Q: The target is the bacterial medium/long-chain acyl-CoA thioesterase YigI: MKAKAKQSSDARWATELVRERMKESQVITHLGFDVERVEKGHAVFLLDVRAHHKQIHGVVHGGILAALADTTAAIAAYSVVPRGTEIATVELKINYLEPVPGGRIKADARVLRAGRNFVVAECEIWNEDKSLAAKALLTFGAAAGHAIQE

The starting minibinder is: SLSNSEILFKAIDQILEQAARQLRARGRALPPDAELAVESLRIDRESDDRAIVTLNHLVVRDDDDTERFVTVRATVDVRDGRVSVRIDELEMN

Computed backbone of the complex, before any changes:
């Protein structure tokens, strides 16, 4: 028999999570990050590459890819913590593996562990041609005055 | 054209309302807040004017506190910045 946590205020709604992080985030709106999927411990976001994402060499700036990975992984992390919990990125490491010259890219983030104090997630960013553009590992902790689920 | 997020924001209340109506027609008692516990969502675009929205694991609690899971798949059509919703599948698991 399943636990009550899925219907309780301890669980975060996927639709509420998107509203809180997509609708009200000026960074997400300004950079054009869009949702494809959100589920417990897993999120997929899309970016249609535009000129303002690119650096002077005509490929997407690494900072944009880092922001996409951080955003996508944060949504995945929020999906495994109680509603009302605020988390913040403690550490992000990202490796840039192939350039992103344009097209629609996909960020796929998965929670690796949700502990009492930290959530650890990974994120892969894929080019439209299915080459792996970047791989990130992220750690999230509670924001000041909040606690992560036990 | 509308983004996936914009389609979702415009359509979600219609989807949940229509799903709740169909569940009540099948004899389910649905407390106001219980049917809103959506665990996951997916948005698949068929075109600029049509998306398939799948809401998985709507948690519905029966009178005996037994949890049921519902999967809703809806077609969302976009016209002139407005959305219309049709429930394609509603599955109790």

A: All structures and binding outcomes here are computational predictions, not measurements.

Q: In the binder's first helix, S5 hydrogen-bonds to target D34. What does S5I do?

A: It brings a predicted gain and becomes the incumbent. I5 keeps the backbone hydrogen bond to D34 and nestles against target M22, K23 and V35, probably burying nonpolar surface that serine cannot cover.

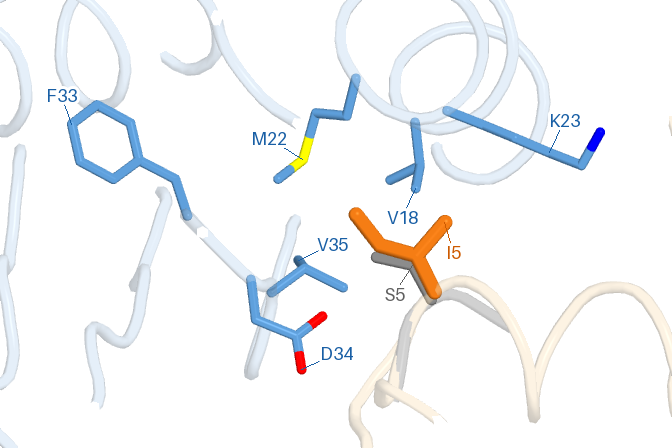
S5I near target M22, K23, D34 and V35, with the old side chain gray, the new one orange and target residues blue. Here and below, any dashes link polar atoms that lie close in one sampled model; the discussion ignores those that don't recur across predictions.

Q: Next are E35Q and V38L in the binder's first strand. E35 has no stable contact, while V38 pairs its backbone with target A14.

A: This design underperforms in silico. Q35 makes no lasting contact, and L38 only grazes target R12 through T15. Leucine may be too bulky, though the substitutions are not separated here.

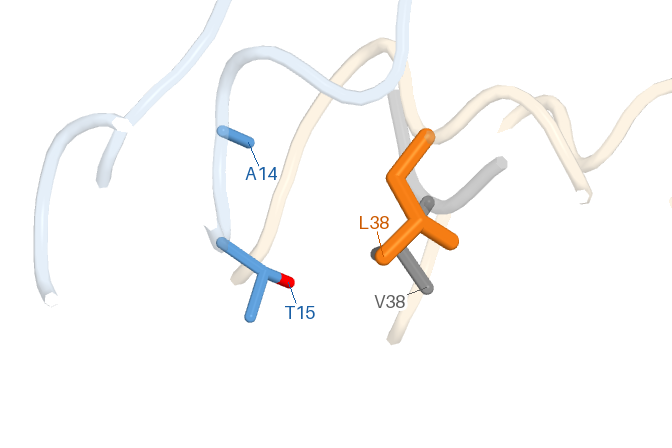
V38L beside target A14 and T15.

Q: What about S40G with R42P? On that strand, S40 touches target E39, and R42 lies against the like-charged target R37.

A: The predicted loss is large. P42 still meets R37, but G40 hardly engages, and the binder's V38 loses its backbone bond to A14. Flexible glycine and proline, which lacks an amide hydrogen, could both unsettle a strand.

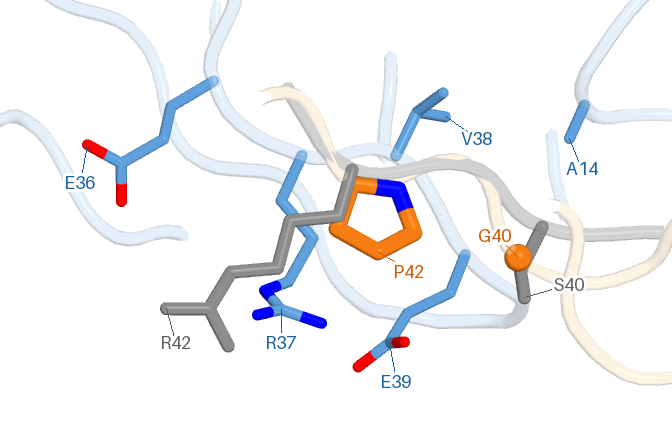
R42P and S40G near target A14, R37 and E39.

Q: And F9Y, S40R and I43W? The binder's helical F9 contacts target T15, V18, R19 and K23, S40 touches E39, and I43 pairs its backbone with E36.

A: They are predicted to bind much worse. The binder shifts, and Y9 retains only R19 and K23. R40 forms a salt bridge with target E39 and W43 reaches V35, but the added bulk may prevent a close fit.

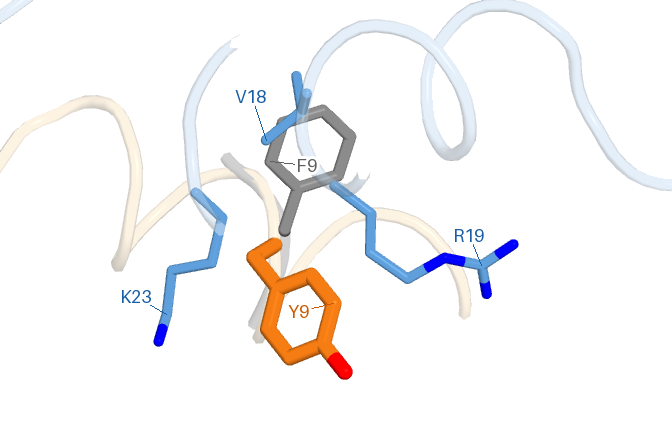
F9Y near target V18, R19 and K23, with the old binder laid onto the new pose.

Q: Another design combines F9T, A37K and I43L. F9 and I43 start as before, and the binder's A37 brushes target W13.

A: It outperforms the incumbent in silico and replaces it. K37 rests on W13, L43 keeps the backbone pairing, and T9 makes only light contact. The binder shifts, bringing its L8, I12 and D13 to target V18, T15 and R19, respectively. A smaller residue 9 may let the helix settle, but no substitution can be credited alone.

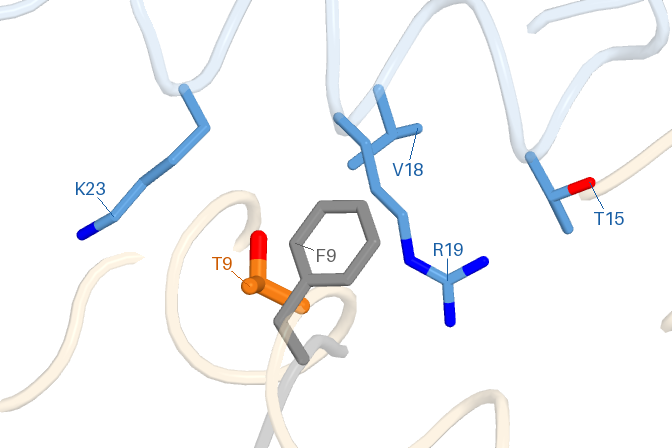
F9T near target T15, V18, R19 and K23.

Q: How do E6D, E39S and L41R fare? The binder's E6 has no stable contact, and its E39 touches target W13. Its L41 sits against target A14 and V38, pairing backbones with the latter.

A: There is a large predicted loss, and the binder cannot be placed reliably. Putting a charge into leucine's nonpolar site is a plausible cause.

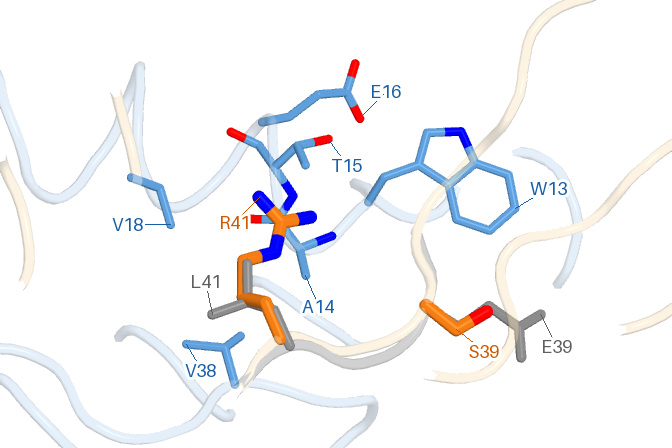
L41R and E39S near target W13, A14 and V38, with the variant laid onto the incumbent's pose.

Q: The binder's I5 contacts target M22, K23 and V35, with a backbone bond to D34. What follows from I5S?

A: The design is predicted to bind far worse. Serine keeps only the backbone bond. This lone substitution supports the inference that nonpolar packing matters here.

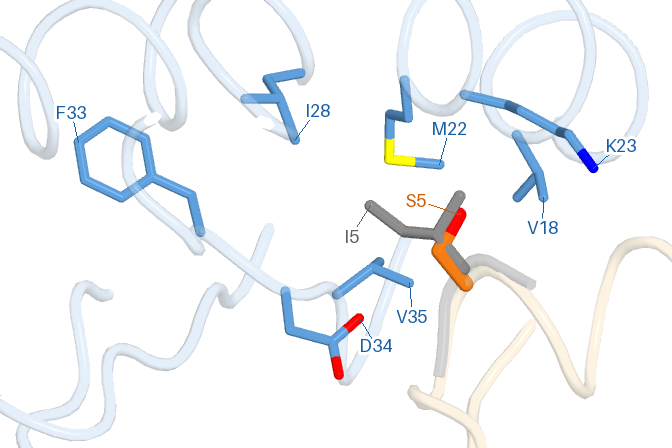
I5S near target M22, K23, D34 and V35.

Q: Consider L8R with L41I. The binder's helical L8 covers target V18, and L41 meets target A14 and V38.

A: The pair underperforms badly in silico, leaving the binding mode uncertain. Arginine may suit nonpolar V18 poorly, or isoleucine's branching may spoil the strand's fit.

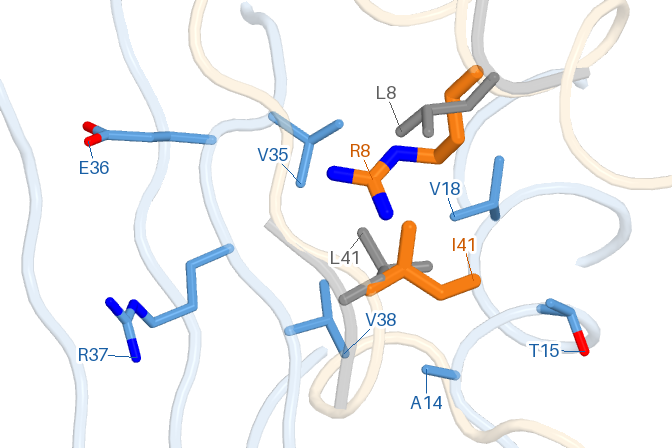
L8R and L41I near target A14, V18 and V38, with the variant laid onto the incumbent's pose.

Q: What of H57A in the binder's second strand and D65A in a loop? Neither original residue steadily touches the target.

A: A predicted gain makes this the incumbent. Neither alanine engages the target, so the effect seems indirect. The binder's T9 gains a backbone hydrogen bond to target R19, V38 leans on A14, and L58 reaches W13, while its E39 and S40 each lose a contact.

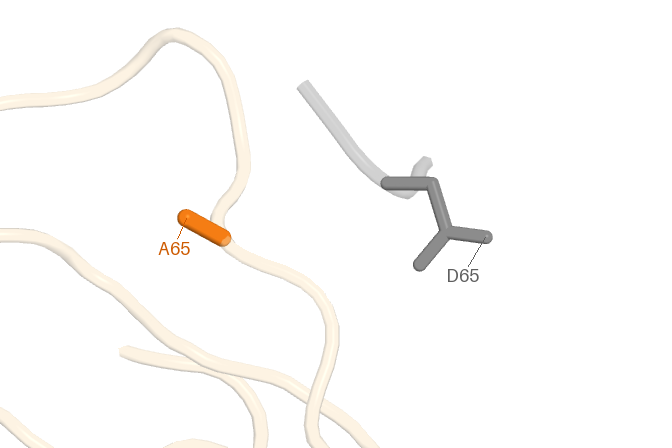
D65A, with the old binder laid onto the new pose and no target residue close enough to draw.

Q: Now S3Y and K37W. The binder's loop residue S3 skims target D34, and K37 lies on target W13.

A: The predicted loss is large. Y3 remains peripheral, while W37 meets target S9 and R12 instead. The binder shifts, and its N4 loses its hold on target V35. The larger rings may displace it.

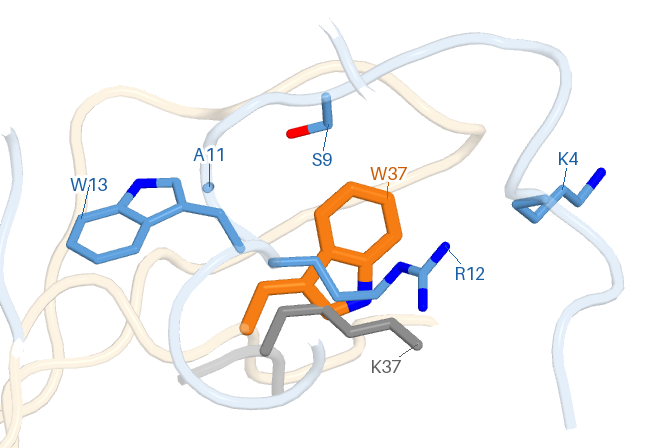
K37W near target S9, R12 and W13.

Q: And E39R, L41R and R42E? The binder's E39 makes only glancing contacts, L41 occupies the target's A14 and V38 site, and R42 forms a salt bridge with target E36, near R37.

A: This is predicted to bind much worse, with no dependable placement. Arginine at 41 is again suspect, though reversing the charge at 42 could also repel E36.

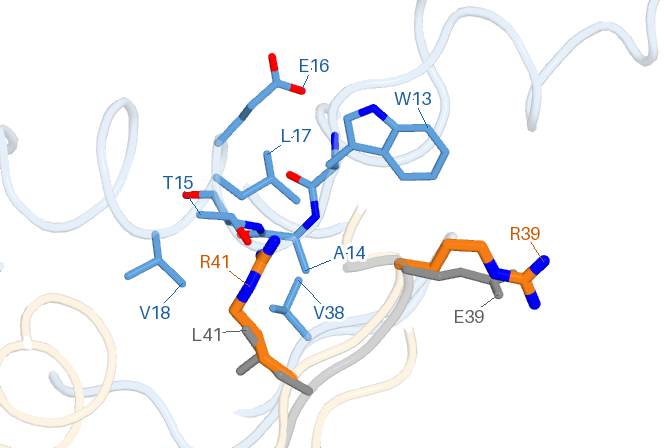
L41R and E39R near target W13, A14 and V38, with the variant laid onto the incumbent's pose.

Q: What does L41Y do alone at that site, between target A14 and V38?

A: It underperforms in silico. Y41 keeps leucine's contacts and adds target V35, but the binder's V38 stops leaning on A14. The site probably favors leucine's size and shape.

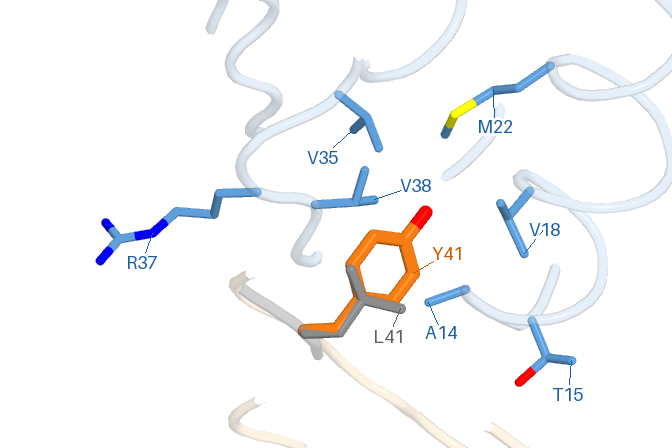
L41Y near target A14, V35 and V38.

Q: The binder's V38 touches target A14 and pairs with its backbone. How does V38L do alone?

A: It gives a predicted loss. L38 still touches A14, but its backbone bonds move to target A11 and W13, and the binder's L8, L41 and L58 lose contacts. The longer side chain seems to disturb the pairing.

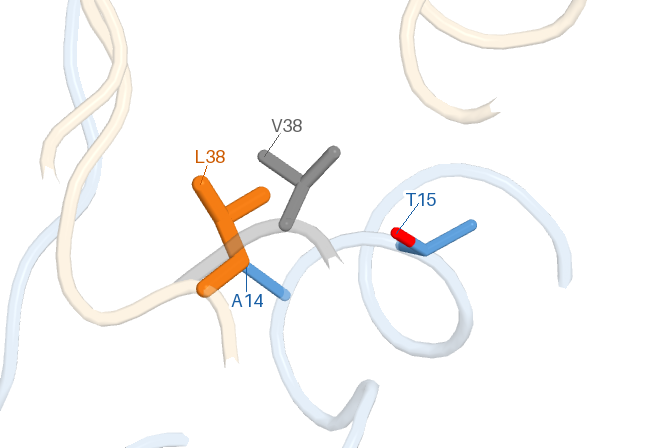
V38L beside target A14 and T15.

Q: And V38A, starting from the same contacts with target A14?

A: Predicted binding is essentially unchanged, so the incumbent stays. A38 loses the packing but preserves the backbone bond, suggesting that this bond matters more.

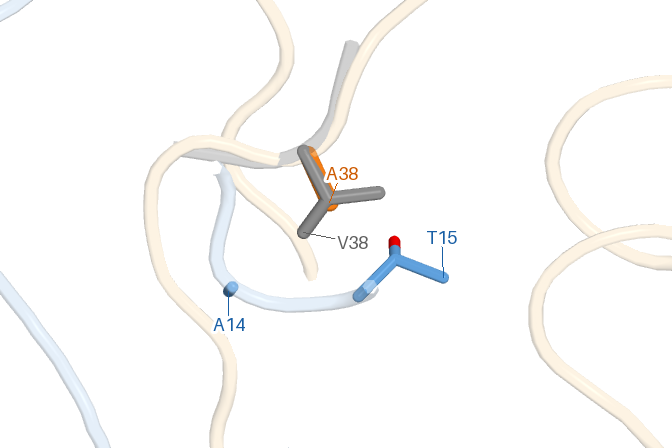
V38A beside target A14 and T15.

Q: What about N4M, S40N and V60A? The binder's helical N4 hydrogen-bonds to target D34 and V35, S40 touches E39, and V60, in the second strand, contacts W13.

A: Together they underperform severely in silico. M4 loses the hydrogen bond to V35, N40 just grazes target K40, and A60 leaves W13. The binder shifts and loses its A14 pairing, so several anchors may weaken at once.

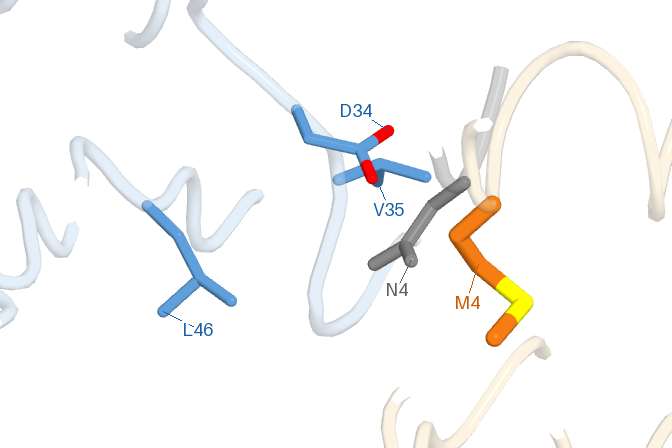
N4M near target D34, V35 and L46.

Q: Which design is best overall?

A: The one carrying S5I, F9T, A37K, I43L, H57A and D65A, which is predicted to bind far better than the start, with a confidently modelled interface: SLSNIEILTKAIDQILEQAARQLRARGRALPPDAELKVESLRLDRESDDRAIVTLNALVVRDDDATERFVTVRATVDVRDGRVSVRIDELEMN

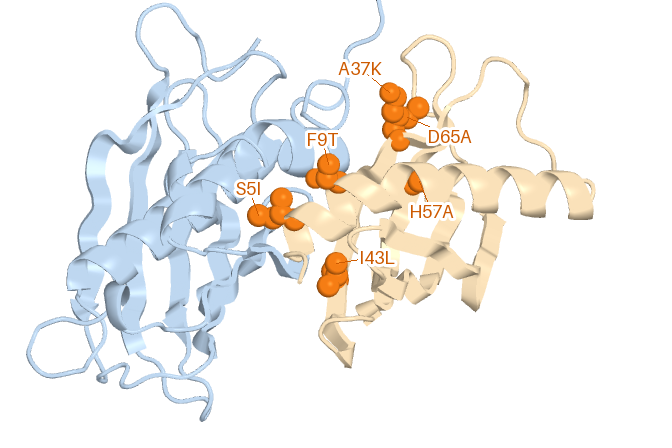
The final complex, with the target pale blue, the binder pale orange and side chains that differ from the start as orange spheres.

Q: What does this target want from a binder?

A: The predictions favor a strand whose positions 38, 41 and 43 pair with the backbones of target A14, V38 and E36, with valine or alanine at 38 and leucine at 41. Alongside it, they favor a helix with nonpolar isoleucine at 5, against target M22, K23 and V35.

Less directly supported are the binder's N4 hydrogen-bonding to target V35, L8 and I12 covering V18 and T15, and K37, L58 and V60 gathering around W13. Its D13 and R42 supply salt bridges to target R19 and E36.

The predictions disfavor serine at binder position 5, leucine at 38 and tyrosine at 41. From combined substitutions only, they also caution against arginine at 8 or 41, tryptophan at 37, and glycine or proline in the pairing strand.